Antibody Fv variants against the flagellar protein FlbD

The target is the flagellar protein FlbD from Acidobacteriota, or possibly one domain of it.

Target sequence: MIELTRLNGHALYINADLIKYIEAAPDTMITLVTNEKTVVRESCQQVLELAHQYKVNLLRATWPTAADALTAKFAHNIEETSR

The site comprises strand residues T5, R6, T28, M29, K37, T38 and V39, loop residues L7, N8, A25, P26, D27, R41, E42 and S43, and the helical residue Q46. The binder is an antibody Fv.

Starting design: VH: QVQLTESGPGLVAPSQSLSITCTVSGFSLTDSSVHWVRQPPGKGLEWLVVIDLHDEEAYNSALKSRLSISKDNSKSQVFLKMNSLQTDDTAMYYCARGNPMDYWGQGTTLTVSS VL: DIELTQSPATLSVTPGDSVSLSCRASQSVEINLHWYQQKSHESPRLLIKYASELESGIPSRFSGSGSGTDFTLSINSVETEDFGMYFCQQDRSGSETFGGGTKLEIK

Here is the predicted structure of the unmutated complex.
Amino acid sequence: MIELTRLNGHALYINADLIKYIEAAPDTMITLVTNEKTVVRESCQQVLELAHQYKVNLLRATWPTAADALTAKFAHNIEETSR
Amino acid sequence: QVQLTESGPGLVAPSQSLSITCTVSGFSLTDSSVHWVRQPPGKGLEWLVVIDLHDEEAYNSALKSRLSISKDNSKSQVFLKMNSLQTDDTAMYYCARGNPMDYWGQGTTLTVSS
Amino acid sequence: DIELTQSPATLSVTPGDSVSLSCRASQSVEINLHWYQQKSHESPRLLIKYASELESGIPSRFSGSGSGTDFTLSINSVETEDFGMYFCQQDRSGSETFGGGTKLEIK
């Protein structure tokens, strides 16, 4: 989820994975895959950066520290060999 | 060509209501928001209200109780209403497109005088 | 409401000078700060959007910078057509506001 701002200043949380289009015409308009549209106070570039950071943060949460990565790799190898 | 044109009564007595129309061309009200902004003679700009493509509205917090906005997409018109006019509501009234406001009308003057 | 304070109120310059106009917000508006020019008896004209993006058709001698609470409009080598009023505007909050303006005038 990314946090955006409605014209009235209230928070709006959007599932970044459901964004179809982001347009400036001249309002920043987000079209979801459902074809629902909403206007936000953020610029197109701000929305792009928030969506990018959402994906980066999600992937980092699945990629542990070097020690944790080695432990996970070891556990994976044990599972494969026990089959 | 994007154009916005304001039209209003020009002169209104105190305590009356203002009704101003913004007629737009070159874009659709289903694609862009429209704002109202005023400018008292010799003074700065004061933002009043916006309506977006989905009829969501946001108001100047100090004036919210006296303002309303509506639109008719099929007529390409946006309407500003302001109640309980006072002499300090005398100003040039502009409508403008979008966030930020990239196209402005020429403005219409409202004088509030007895 | 977010108050925008513009300084100086008046700036007197000779054509060819480079100038900077300040806009300060009472609380963070992130990059939701836009700059407008208004010449005498004309409607405002958008110059800069989102603190630093030059609007299409605006000369490159105009530039904007800043984020949060402190913003600057810069004009590199002022031309005679640049004299007039300059306003900053925030649209971060649900109640948008303008600064009081800076008058750019010939010395």

Binder residues are marked HC (heavy chain) or LC (light chain) and numbered sequentially along each chain. Unmarked residues belong to the target. Every structure here is a prediction, and every binding outcome is inferred from those predictions without measurement. Each variant is built on the best design so far and compared with it.

HC V50I/L53V with LC S93R underperforms the starting design in silico and is dropped. HC I50 rests against L7 as the valine did, but the shorter HC V53 hardly reaches V39. LC R93, in CDR-L3, brings a positive charge near R41 without making a firm contact. Lost hydrophobic contact and charge repulsion are both plausible costs, and this variant cannot separate them.

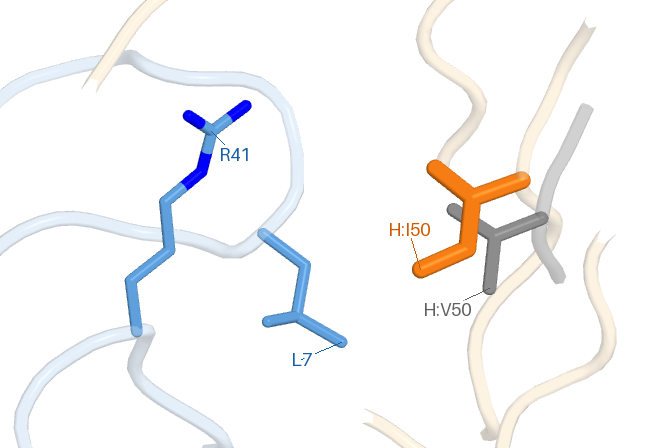
HC V50I near target L7 and R41, with the old side chain in gray, the new one in orange and target residues in blue. In every panel, a dashed line is a polar contact in that particular model; the text follows the consensus of the predictions, so the two can differ.

With LC R92P, computed binding goes down, so the arginine stays. In CDR-L3 it forms a hydrogen bond to T5 and a salt bridge with E42, whereas proline only grazes T5 and R41. HC V50 and HC D52 also lose contact with L7. The site probably favors a long, positive side chain here, although proline may disturb the loop as well.

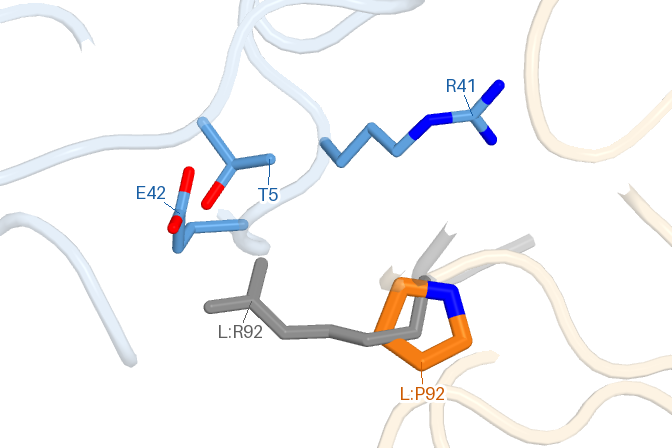
LC R92P with target T5, R41 and E42.

HC D31N/S33K/E57R is a far poorer predicted binder and is discarded. The complex can no longer be modelled reliably, so the new contacts are unknown. Of the replaced residues, only HC S33 in CDR-H1 has a firm role, hydrogen bonding to D27 through both backbone and side chain. Lysine may be too long for that spot despite its complementary charge, but the edit is not tested alone.

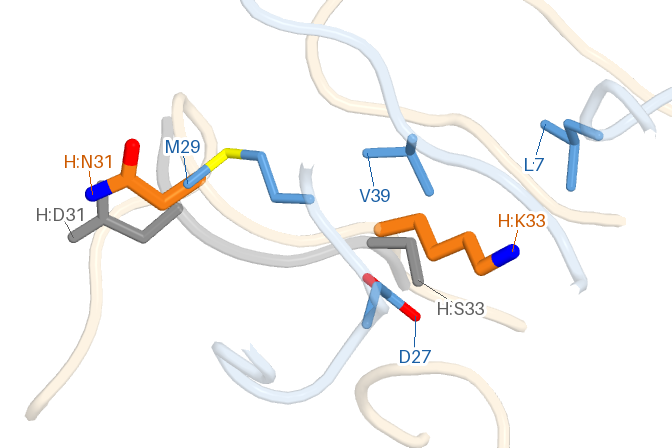
HC S33K and HC D31N with target L7, D27, M29 and V39.

HC H54N outperforms the starting design in silico and becomes the best design so far. The asparagine, in CDR-H2, keeps the histidine's hydrogen bond to the K37 backbone while giving up the ring's close contact with that residue. Next door, HC L53 now reaches M29. A smaller side chain may let the loop settle more comfortably against the target's strands.

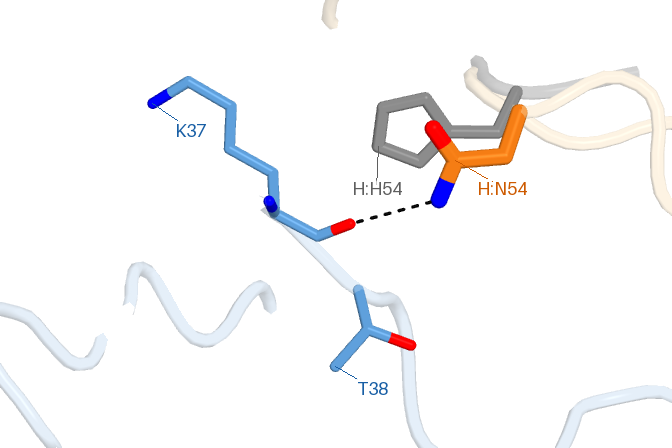
HC H54N beside target K37 and T38.

The predicted effect of LC S93K is negative, and it is not kept. Like the serine, the lysine makes only glancing contact with R41. LC G94 gains a backbone hydrogen bond to R41, but LC E96 loses its salt bridge there and HC N99 loses a hydrogen bond to D27. One reading is that the lysine upsets the way LC E96 pairs with R41.

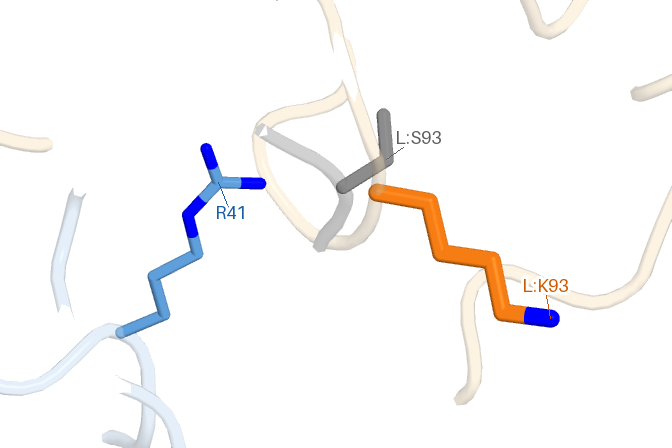
LC S93K beside target R41.

HC N54I/E56Q leaves computed binding about the same and is not adopted. HC I54 trades the hydrogen bond to the K37 backbone for nonpolar contact with K37 and T38. HC Q56 replaces a salt bridge to R6 with a neutral hydrogen bond. This edge of the site appears to accept different chemistries, unless the edits offset each other.

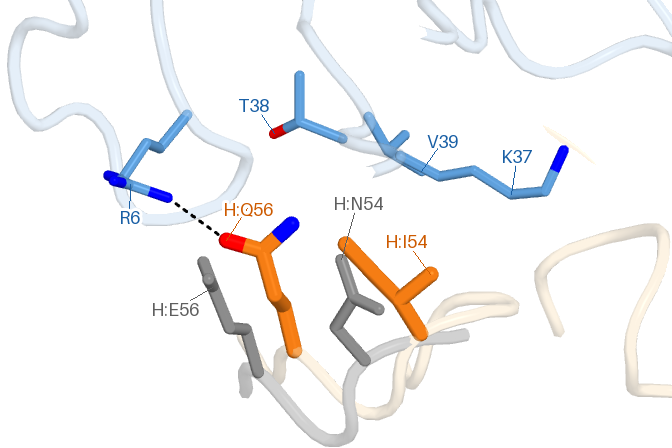
HC N54I/E56Q with target R6, K37, T38 and V39.

HC R97V is expected to hurt, so it is set aside. The arginine in CDR-H3 lies against the ring of P26, which valine can scarcely reach, and HC S32 loses its hydrogen bond to the A25 backbone. Arginine's length probably helps cover this target loop, even with no salt bridge to the target.

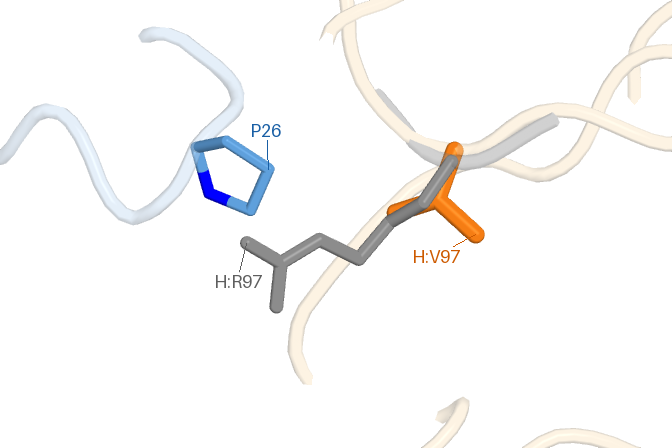
HC R97V beside target P26.

LC E30S makes no clear difference in silico, and the glutamate is retained. The serine, in CDR-L1, forms a hydrogen bond with Q46, which the glutamate only brushes. Meanwhile LC R92 loses its hydrogen bond to T5, so the gain and loss may cancel.

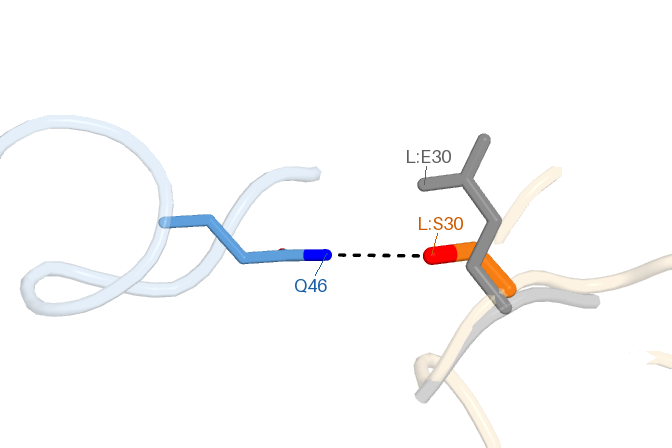
LC E30S beside target Q46.

Computed binding also holds steady with HC L53S, which is not carried forward. Leucine covers the hydrophobic pair M29 and V39, while serine makes little contact with either. The contacts do not explain why this costs so little, but a large hydrophobic residue seems not to be essential here.

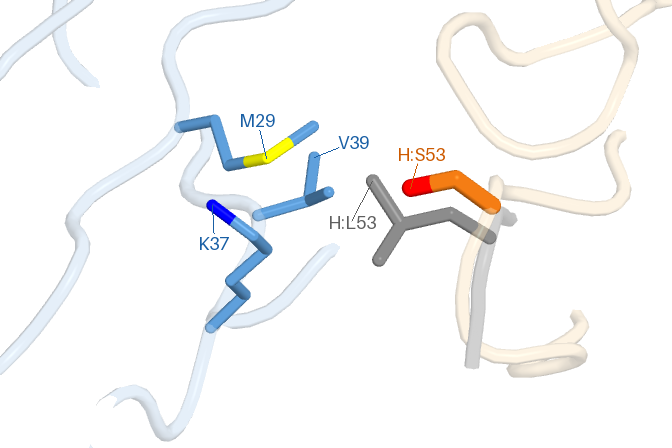
HC L53S with target M29, K37 and V39.

For HC D31N/N54T with LC E53D, the predicted effect is neutral, and the best design so far is unchanged. HC N31 stays at the fringe of A25 and D27, and LC D53 loses a faint contact with Q45. HC T54 gives up the hydrogen bond to the K37 backbone, again suggesting that this bond is dispensable. The result also makes HC D31N a less likely cause of the large drop with HC D31N/S33K/E57R.

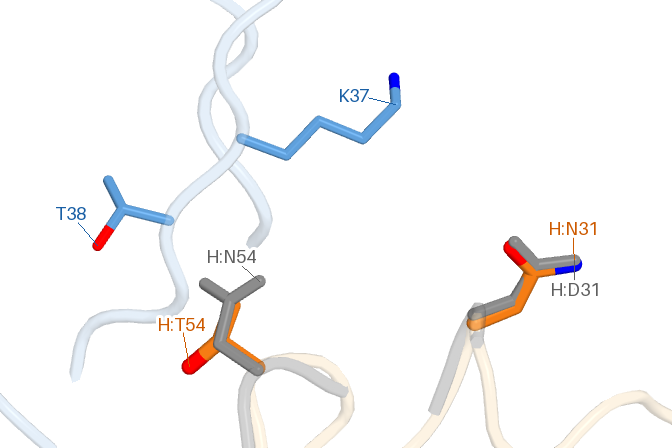
HC N54T and HC D31N with target K37 and T38.

With HC S32A/R97V/G98F, computed binding goes down sharply, and the variant is rejected. Alanine cannot make the serine's hydrogen bond to the A25 backbone. HC F98 lies against P26 and D27, but HC V97 and HC D102 both lose contact with P26. HC R97V is already unfavorable alone, and the added aromatic ring may crowd CDR-H3 against the target loop.

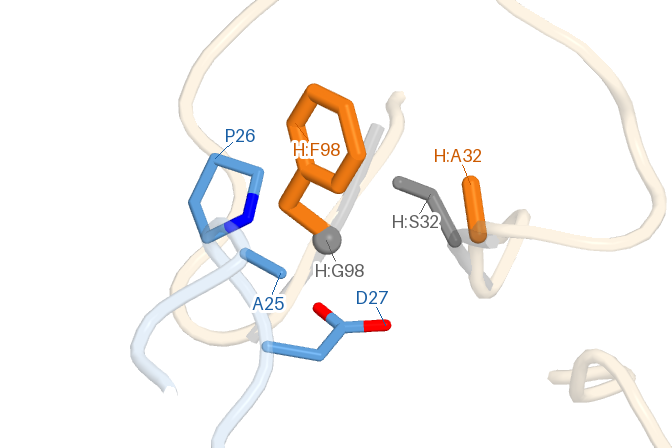
HC G98F and HC S32A with target A25, P26 and D27.

LC N32H/D91P underperforms by a wide margin in silico and is not kept. LC N32, in CDR-L1, hydrogen bonds to the R41 backbone, whereas histidine sits only loosely near R41, E42 and Q46. LC P91 preserves the aspartate's backbone hydrogen bond to R41, yet HC V50 and HC D52 part from L7. A poorly fitting ring or a stiffened CDR-L3 could each shift the whole Fv.

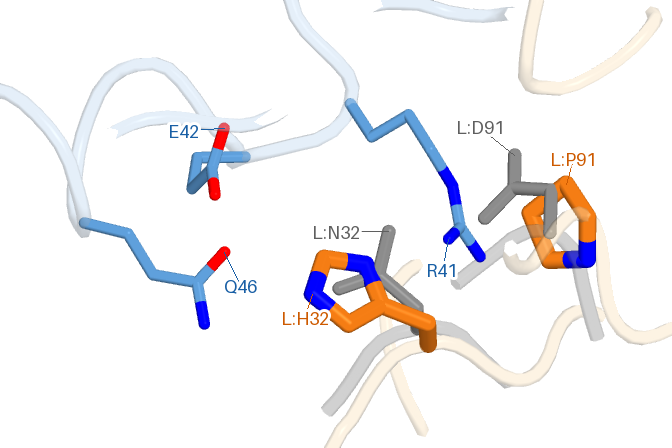
LC N32H/D91P with target R41, E42 and Q46.

HC L53W with LC E30N is a poorer predicted binder and is dropped. The tryptophan keeps contact with M29 but leans on K37 instead of V39, and the hydrogen bonds from HC S32 and HC N54 to the target backbone disappear. LC N30 remains as loosely placed by Q46 as the glutamate. Excess bulk at HC 53 is the likelier cause, though it is not isolated.

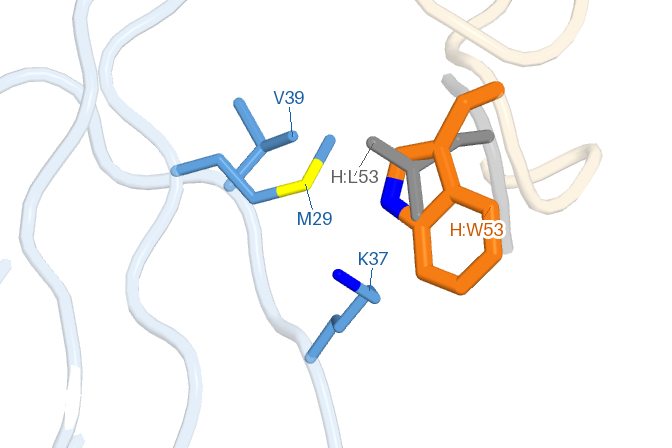
HC L53W with target M29, K37 and V39.

HC L53I/A58G with LC E55Q is expected to help, and all three edits enter the best design so far. HC I53 covers M29 and V39 as leucine did, HC G58 withdraws from L7 and N8, and LC Q55 has no lasting target contact. Elsewhere, HC N99 gains contact with L7, LC N32 hydrogen bonds to Q46 and LC Y50 to the R41 backbone, while HC D52 leaves L7 and LC E96 loosens from R41. The Fv may be seating itself differently, but similar contacts appear in variants that underperform, so they do not fully explain the gain.

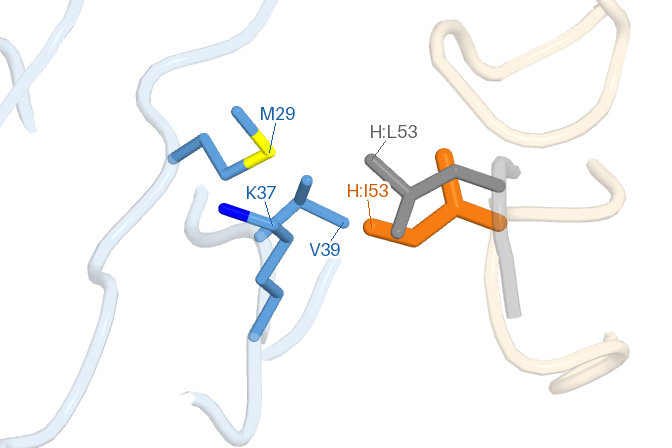
HC L53I with target M29, K37 and V39.

The predicted effect of LC S93K/E96M is positive, and both edits are carried forward. By this stage LC E96 is only loosely associated with L7 and R41. Methionine lies closely against R41, plausibly suiting the nonpolar stretch of its side chain, while LC K93 remains peripheral. Since LC S93K alone is unfavorable in an earlier background, the gain may come from the methionine or the combination, with no LC E96 salt bridge left for the lysine to upset.

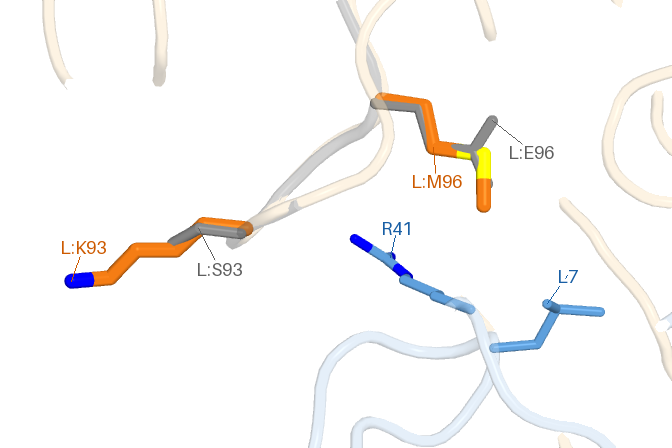
LC E96M and LC S93K with target L7 and R41.

Computed binding goes down with HC G98R and LC K93H together, so neither is retained. HC R98 spreads over A25, P26 and D27 and hydrogen bonds to the A25 backbone, while LC H93 stays at the margin of R41. However, HC S33 loses its backbone hydrogen bond to D27, HC R97 leaves P26 and HC I53 leaves M29. As with phenylalanine, a large residue at HC 98 seems to displace its neighbors' contacts, though neither edit is tested alone.

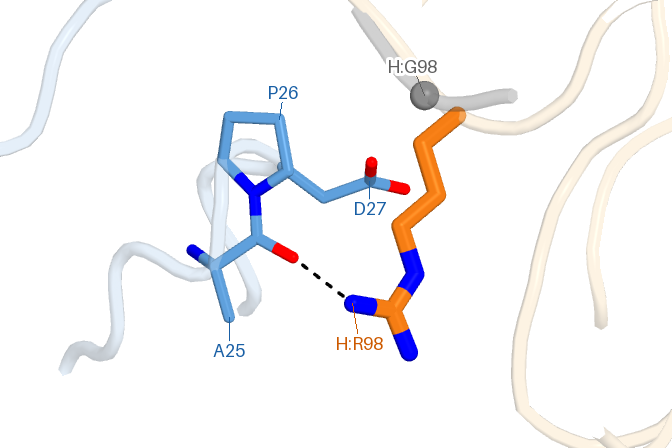
HC G98R with target A25, P26 and D27.

HC E57D performs about as well in silico as the best design so far and is not adopted. This CDR-H2 position goes from slight contact with N8 to a hydrogen bond made through the binder's backbone. The charge is conserved, and the side chain's length appears to matter little.

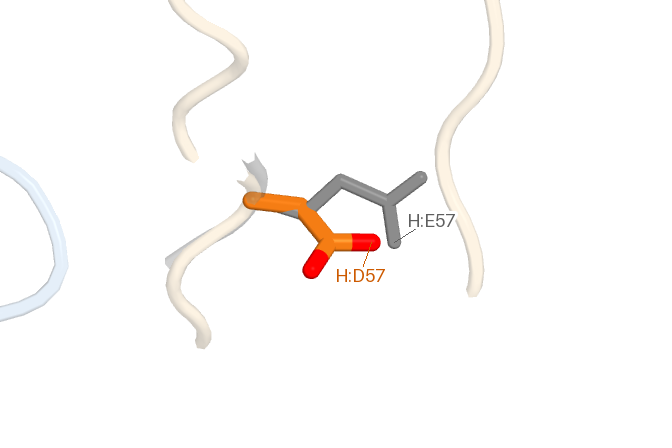
HC E57D, with no target residue close enough to be drawn.

HC S32Y is expected neither to help nor to hurt, and the serine stays. In this background the serine only skims A25, P26 and D27. Tyrosine lies against A25 and P26, but HC R97 loses its own contact with P26, so the ring probably just takes over that surface.

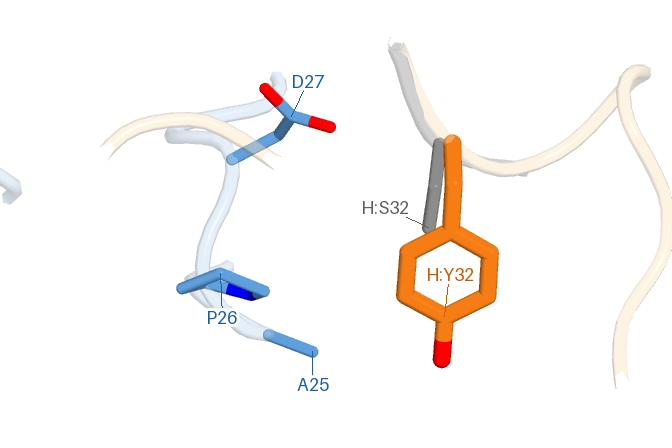
HC S32Y with target A25, P26 and D27.

The best design overall carries HC L53I/H54N/A58G and LC E55Q/S93K/E96M. It is a far better predicted binder than the starting design, and its interface is modelled with confidence.

Final design: VH: QVQLTESGPGLVAPSQSLSITCTVSGFSLTDSSVHWVRQPPGKGLEWLVVIDINDEEGYNSALKSRLSISKDNSKSQVFLKMNSLQTDDTAMYYCARGNPMDYWGQGTTLTVSS VL: DIELTQSPATLSVTPGDSVSLSCRASQSVEINLHWYQQKSHESPRLLIKYASELQSGIPSRFSGSGSGTDFTLSINSVETEDFGMYFCQQDRKGSMTFGGGTKLEIK

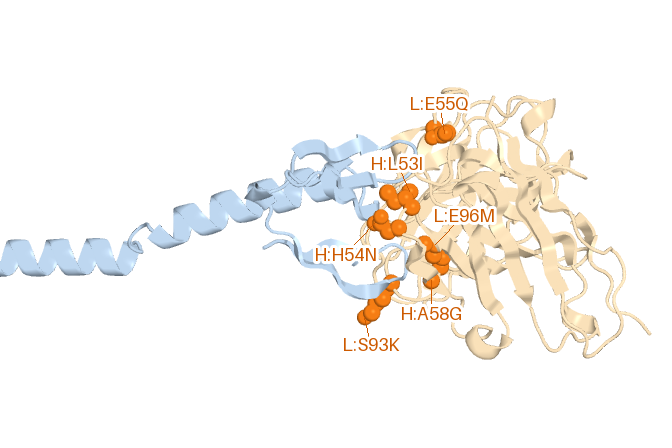
The final complex, with the target in pale blue, the binder in pale orange and the side chains that differ from the start as orange spheres.

The predictions favor a binder that surrounds R41 and E42 with its light chain. LC 92 needs a long, positive side chain for E42 and T5, and a small amide at LC 32 suits the R41 backbone and Q46. LC Y50 and the backbones of LC D91 and LC G94 add hydrogen bonds to R41. A flexible, nonpolar methionine at LC 96 is favored together with LC K93.

On the heavy chain, the predictions favor a small hydroxyl at HC 33 for D27, a long side chain at HC 97 over P26, and glycine at HC 98. HC V50 and HC N99 cover L7, and HC E56 pairs with R6, though glutamine appears acceptable there. Isoleucine at HC 53 fits M29 and V39, but this position also tolerates serine. At HC 54, asparagine is preferred to histidine, and its hydrogen bond to K37 appears optional.

The edits to avoid on predicted grounds are proline at LC 92, valine at HC 97, and lysine at LC 93 while LC 96 is still glutamate. Evidence from combined edits also argues against bulky residues at HC 33, HC 53 and HC 98, and against LC N32H/D91P. A new contact brings little computed benefit when it displaces an existing one.